# Mutating a nanobody against an archaeal MoaD/ThiS family protein

Target sequence: MHTKIKVQLVGPIAHSTGLKTLEIELQKENAKLSDLLETLSNRLPQLRNHLIEWATKPGSFIVSVDGEVVRDAGKPLNGGETVLIAPVLVGGSVQEMRVRCLNCGGRIDVPAGASEVLCPSCGTGFLVSWVSPSQPKIRGVKR

Starting nanobody: QVQLQESGGGLVQAGGSLRLSCAASGNLSLFAAVGWYRQAPGKEREFVAAILGDRVTSYADSVKGRFTISRDNAKNTVYLQMNSLKPEDTAVYYCASNQQSYWGQGTQVTVSS

Computed backbone of the complex, before any changes:
């Protein structure tokens, strides 16, 4: 059984590879996004460090599946999805993405794409969502 | 609730070895990737190594050939084997995943000359 995935590349990766779209077949039942990313990193070595950095600490690129930004490389792929690999907001770095702690007012540095953060000043945990690739917003207190 | 916990740090002489552990308090099989980062006093946190899935690894240039990242899904743990340690490797080491991206307490590694 083959899981067919359409991949769209945007920005520097499209430029350096000469490819804007490609189709990847995964030769694996219960394929996951990580299987796709592994295949892409082998086929397009230019992607490797960006994909790893995204998966462990979001960097200059984001990954979306059928239009939804994904932070979980364990996401199942059923076939027919479109996966987009696109640049993060121009000029941004993770050091510039900050929120204020709703408990103590302290500044919290938020890694790009993070879903949770801990205030370094008071220890309160928060759930995070992203209004844009560079604009994190606290959605609630982590219990 | 899934948390990542670092352990295995300590004091070691230059040239020595340590193995760090990153254990999940939940089901690590839900993670596809884990990365190691480190922060020395007065410096910014920097990338050390990462593993995506079971086989795709990446290393900072400063640790290539000396450090090896691996994962053991049965033990719910990711390891960082650190060989040929240098004083400049002295730092607090953190593990992280995009699924749980806040920083933990870390584990201190001190390399004496």
């Amino acid at each position: 059984m083959h899981t067919k995935i359409k991949v769209q590349l945007v920005g520097p990766i499209a430029h350096s590879t000469g490819l804007k779209t490609l189709e990847i077949e995964l030769q694996k039942e219960n394929a996951k996004l990580s299987d796709l990313l592994e295949t892409l990193s082998n086929r397009l070595p230019q992607l490797r460090n960006h994909l790893i950095e995204w998966a462990t600490k979001p960097g200059s690129f984001i990954v979306s599946v059928d239009g939804e930004v994904v932070r979980d490389a364990g996401k199942p792929l059923n076939g027919g999805e479109t996966v987009l690999i696109a640049p993060v907001l121009v000029g941004g770095s993770v050091q510039e993405m900050r929120v204020r702690c709703l408990n103590c007012g302290g500044r919290i540095d938020v890694p790009a794409g993070a879903s949770e953060v801990l205030c370094p000043s008071c220890g309160t945990g928060f759930l995070v969502s992203w209004v844009s690739p560079s604009q994190p917003k606290i959605r609630g207190v982590k219990r | 609730q899934v948390q990542l916990q670092e352990s295995g740090g300590g004091l070691v002489q230059a040239g020595g070895s340590l193995r760090l552990s990153c254990a999940a308090s939940g089901n690590l099989s839900l993670f596809a990737a884990v990365g190691w980062y480190r922060q020395a006093p007065g410096k910014e946190r920097e990338f050390v190594a990462a593993i995506l899935g079971d086989r795709v690894t990446s290393y900072a240039d400063s640790v290539k050939g000396r450090f090896t990242i691996s994962r053991d899904n049965a033990k719910n743990t990711v390891y960082l084997q650190m060989n040929s340690l240098k004083p400049e490797d002295t730092a607090v080491y953190y593990c992280a995943s995009n699924q749980q991206s806040y920083w933990g307490q870390g584990t201190q590694v001190t390399v004496s000359s």

The site on this MoaD/ThiS family protein spans helical residues, including L37, E38, I52 and W54 to T56, and loop residues P58 and R71 to G74. The binder initially meets it through CDR1, CDR2, CDR3 and the framework. Numbering is sequential along each chain, not by an antibody scheme.

All structures and outcomes here are computed, and none has been measured. Each variant is compared with the baseline, the best design so far.

## A50->N

Is predicted binding tighter or looser after A50->N?

Result: Looser. Binder A50, in CDR2, grazes target I52 and T56. With asparagine, no reliable binding pose emerges, so a larger, polar group may fit poorly here.

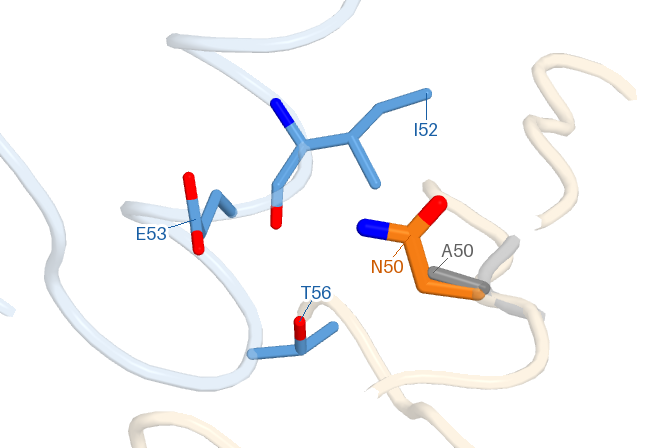
A50->N near target I52, E53 and T56, with the old side chain gray, the new one orange and target residues blue. Only one of the repeated predictions is pictured each time, with dashes for its possible hydrogen bonds; a bond that most other predictions lack is treated as absent in the text.

## V56->I

Would the V56->I variant be expected to bind better or worse than the baseline?

Result: Worse. Binder V56, in CDR2, rests against target E38. Isoleucine adds just one carbon, yet its complex cannot be placed with confidence, perhaps because room is limited.

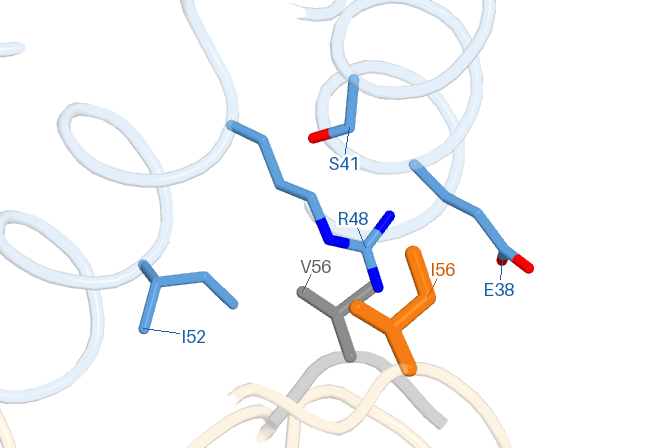
V56->I near target E38, S41, R48 and I52.

## L28->P

Statement: L28->P would impair predicted recognition of the target. True?

Result: Not true; it improves greatly, and this variant becomes the baseline. Neither residue at this CDR1 position keeps contact with the target, so proline may act by restricting the loop's shape. The pose shifts: binder S29 gains target G74, binder L52 gains target L51, and binder Y37 moves its hydrogen bond to the backbone of target T56. Contacts from binder Y37 to target K57 and binder N98 to target W54 disappear.

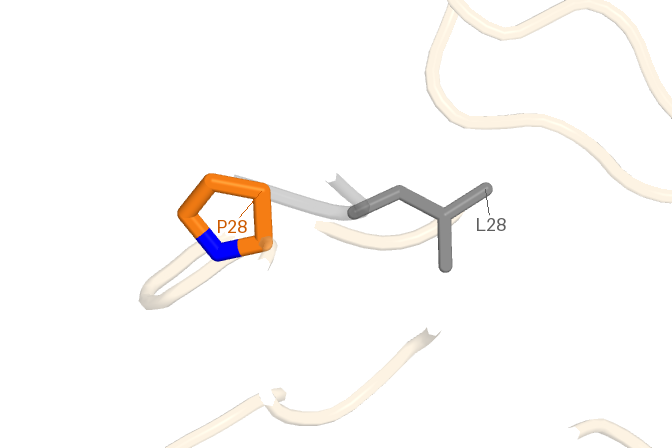
L28->P, with no target residue close enough to draw.

## I51->V + S58->G + S101->D

Is modelled binding tighter or looser after these mutations?

Result: Tighter, and all three carry forward. In CDR3, binder D101 forms a salt bridge with target R71, where serine had no lasting contact. In CDR2, V51 and G58 both ease away from target I52. Binder F47 gains target T56 and binder Q99 gains target W54, while binder V56 leaves target R48. No single mutation can take the credit.

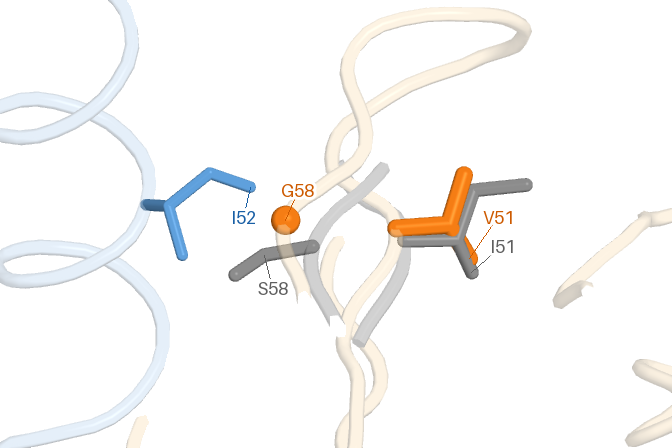
S58->G and I51->V near target I52.

## L52->P

Would the L52->P variant be predicted to bind better or worse?

Result: Far worse, with no dependable pose. Binder L52, in CDR2, lies against the hydrophobic patch of target L37, L51 and A55. Proline probably cannot fill it and may distort the backbone.

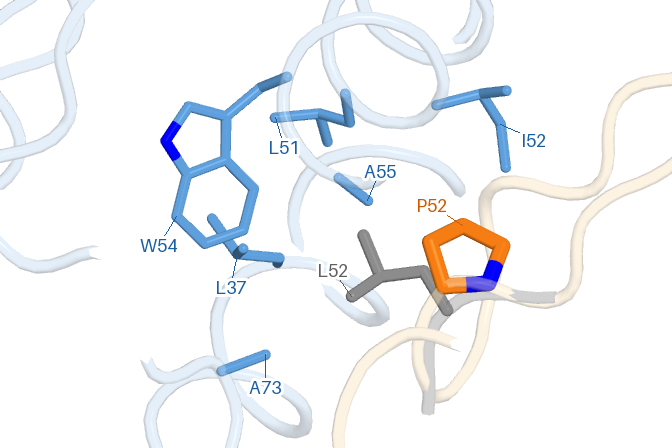
L52->P near target L37, L51, I52 and A55.

## D54->T + T57->V + G58->D

Statement: these CDR2 mutations would impair predicted recognition. True?

Result: True, severely. Binder T54 removes a like-charge pairing with target E38, binder V57 makes a backbone hydrogen bond with target R48, and binder D58 presses on target I52. Despite these apparent gains, the pose shifts, and target T56 loses its backbone bond to binder Y37 and its packing with binder F47.

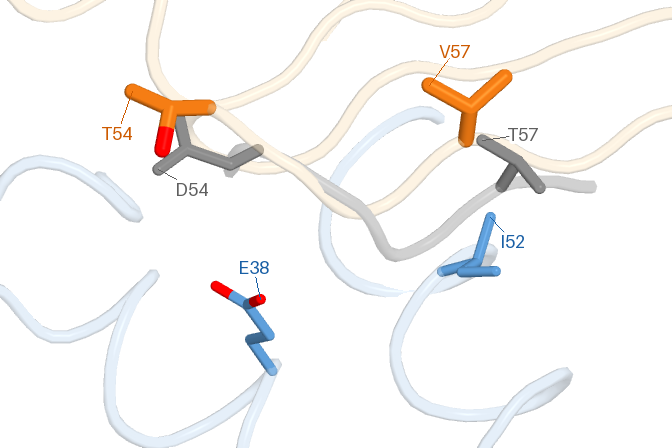
D54->T and T57->V near target E38 and I52.

## A50->S

Is predicted binding tighter or looser after A50->S?

Result: Much looser. Binder A50 now sits against target I52, whereas serine contacts target T56 instead. Binder Q99 also loses its backbone bond to target A55. Together with the asparagine result, this suggests a preference for a small, nonpolar side chain.

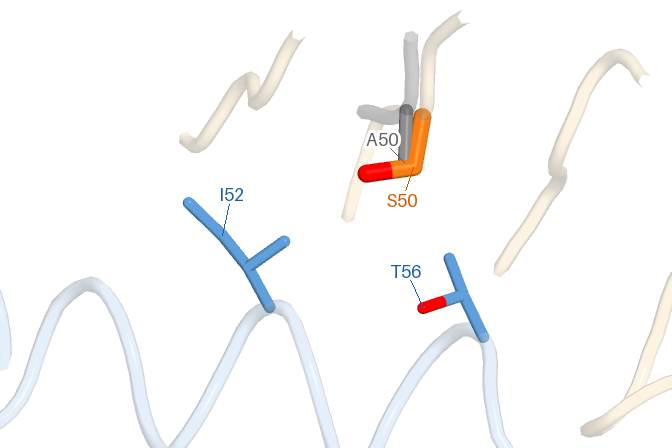
A50->S near target I52 and T56.

## G53->L + D54->H + N98->R

Would this variant be expected to bind better or worse?

Result: Far worse, and no credible pose is found. In the baseline, binder G53 brushes target S34, binder D54 lies near target E38, and binder N98 skims target R71 to A73. Added bulk, or an arginine beside target R71, could be responsible.

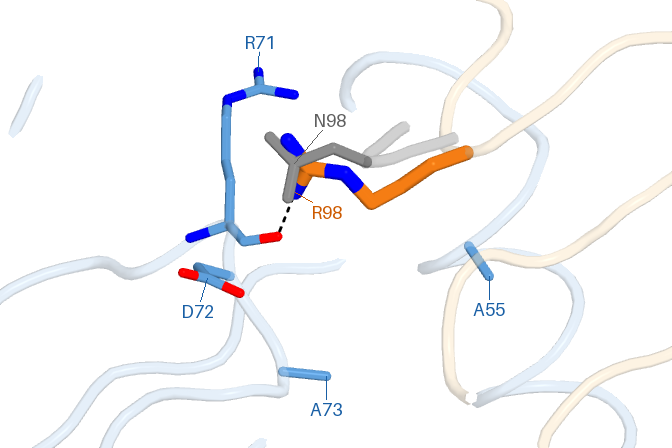
N98->R near target A55, R71, D72 and A73.

## P28->L

Statement: P28->L would impair predicted recognition. True?

Result: True, greatly. Restoring leucine leaves the pose uncertain, although binder P28 has no persistent target contact. This supports an indirect role for proline in shaping CDR1.

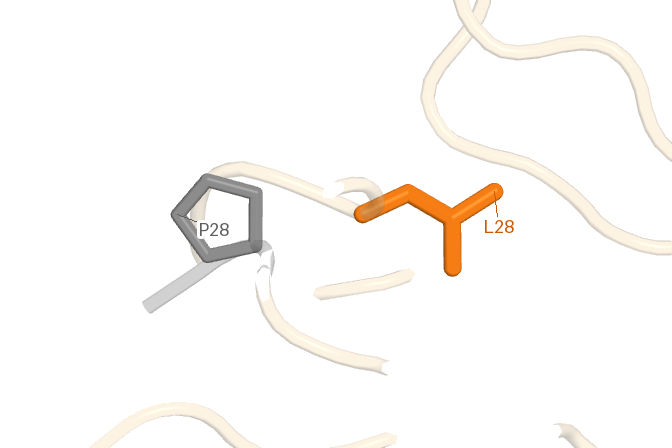
P28->L, with no target residue within drawing range.

## D101->E

Is modelled binding tighter or looser after D101->E?

Result: Neither, really, so aspartate stays. The longer glutamate loses the salt bridge to target R71 at no clear cost, suggesting that the bridge is dispensable.

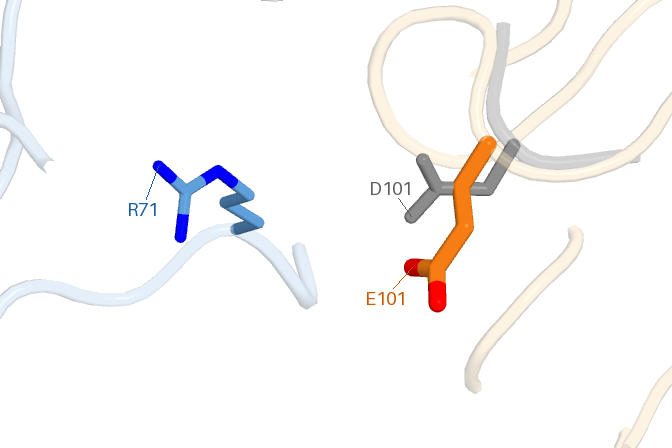
D101->E near target R71.

## L30->V + T57->S + G58->V

Would this variant be predicted to bind better or worse?

Result: Far worse. Binder V30 loses leucine's contact with target D72, binder S57 loses threonine's light touch on target R48 and I52, and binder V58 leans on target I52. The pose moves, again disrupting how binder Y37 and F47 hold target T56. The individual effects cannot be separated.

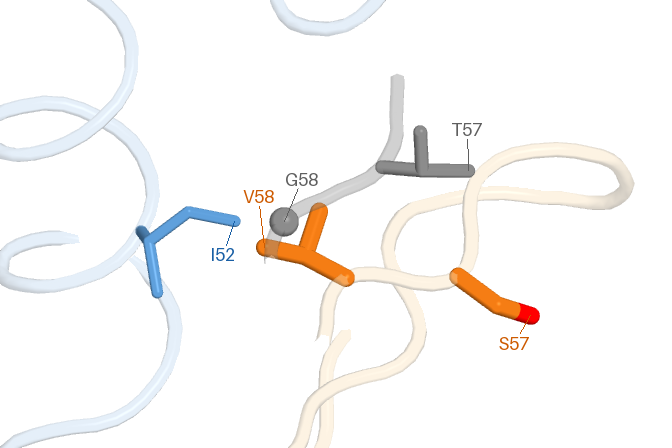
G58->V and T57->S near target I52.

## R55->E

Statement: R55->E would impair predicted recognition. True?

Result: Not true; it stays steady, and the baseline stands. Binder R55, in CDR2, forms a salt bridge with target E38. Glutamate brings like charges together but makes a backbone hydrogen bond with that residue, which may compensate.

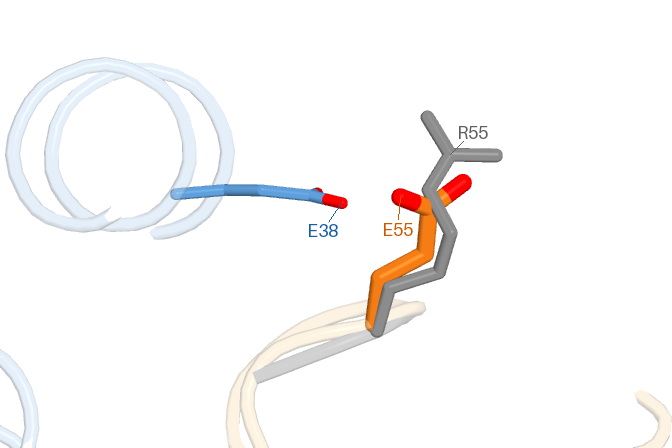
R55->E near target E38.

## R55->K

Is predicted binding tighter or looser after R55->K?

Result: Neither, so arginine stays. Lysine rests on target E38 without a salt bridge. Charge pairing here appears to matter little.

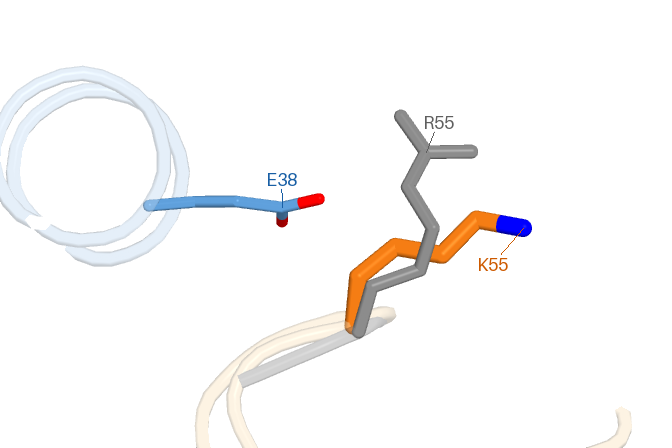
R55->K near target E38.

## S29->Y + L52->V + D101->A

Would this variant be expected to bind better or worse?

Result: Far worse. Binder Y29 trades serine's hydrogen bond to target D72 for contact with target P76, and binder A101 cannot pair with target R71. The shorter binder V52 only grazes target L37, L51 and A55. That thinner packing is a plausible cause, though it is not isolated.

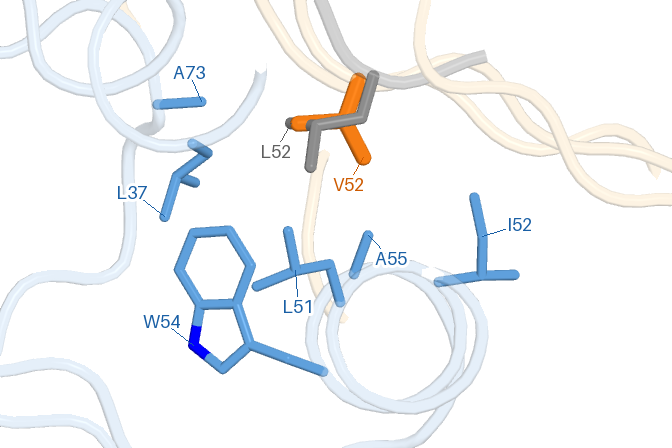
L52->V near target L37, L51, I52 and A55.

## D54->K + R55->Q + Q99->L

Statement: these mutations would impair predicted recognition. True?

Result: True, severely. Binder K54 swaps a like-charge neighbor, target E38, for another, target K28, while binder Q55 gives up the salt bridge. In CDR3, L99 still lies against target W54, A55 and R71 but loses glutamine's hydrogen bonds to the first two. Those bonds may matter, though the blame could be shared.

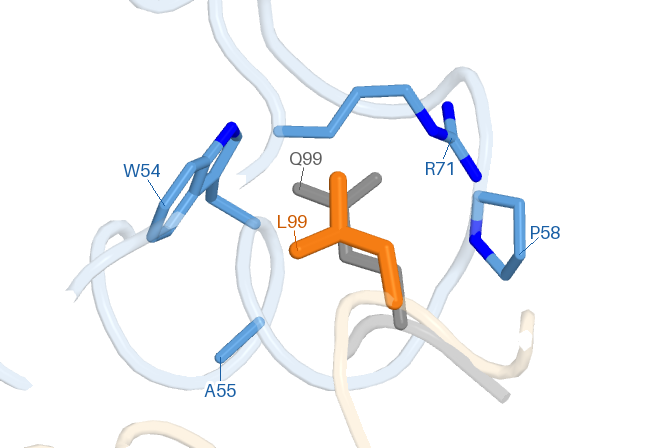
Q99->L near target W54, A55, P58 and R71.

## T57->A

Is modelled binding tighter or looser after T57->A?

Result: Much looser. Binder T57 only skims target R48 and I52, while alanine makes a backbone hydrogen bond with the first and packs against the second. Yet the pose shifts, and binder Y37 and F47 again lose their baseline hold on target T56. Threonine may help position CDR2, which fits the valine and serine variants too.

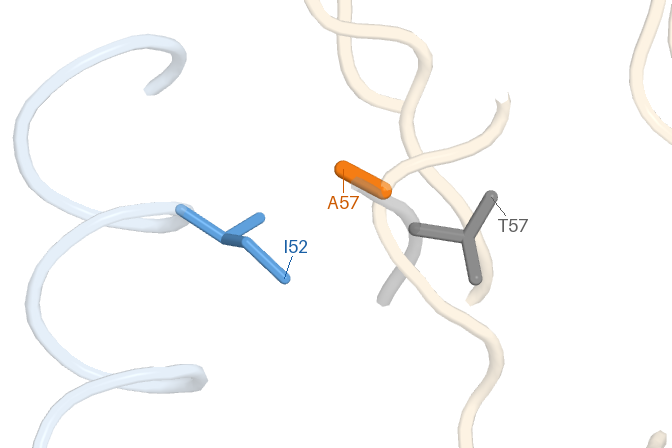
T57->A near target I52.

## S29->N

Would the S29->N variant be predicted to bind better or worse?

Result: Neither; about the same, so serine stays. Asparagine keeps this CDR1 position's contact with target G74 but drops the hydrogen bond to target D72, which seems optional.

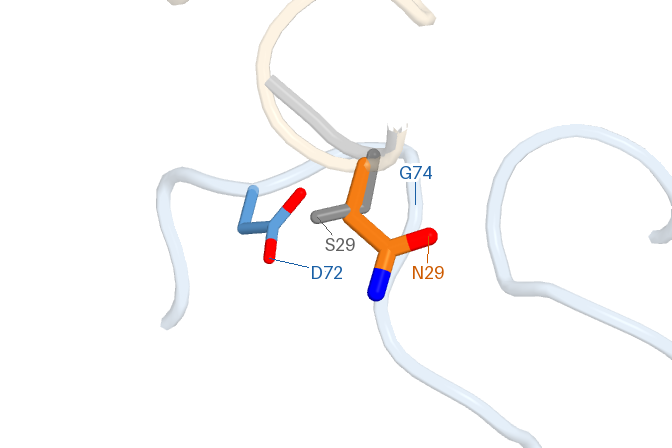
S29->N near target D72 and G74.

## The final design

The best design carries L28->P + I51->V + S58->G + S101->D. Its modelled interface is confident, and it is predicted to bind far better than the starting nanobody.

Final sequence: QVQLQESGGGLVQAGGSLRLSCAASGNPSLFAAVGWYRQAPGKEREFVAAVLGDRVTGYADSVKGRFTISRDNAKNTVYLQMNSLKPEDTAVYYCASNQQDYWGQGTQVTVSS

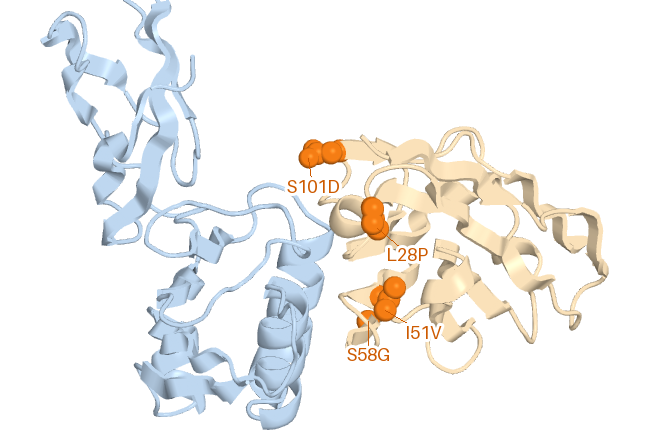
The final complex, with the target pale blue, the binder pale orange and side chains that differ from the start as orange spheres.

## What this target wants

The predictions favor close nonpolar packing from CDR2: leucine at binder 52 against target L37, L51 and A55, with alanine at binder 50 and valine at binder 56 beside target I52. Binder Y37 and Q100 hydrogen-bond to the backbone of target T56, binder F47 packs on that residue, and binder Q99 bonds to target W54, A55 and R71, though none of these is tested alone. Binder P28 and T57 are strongly favored despite little or no contact, probably because they set the pose.

The salt bridges from binder 55 and 101 and the hydrogen bond from binder 29 appear replaceable. The predictions argue against polar residues at binder 50, isoleucine at 56, proline at 52, and replacing P28 or T57, even when a replacement adds contacts.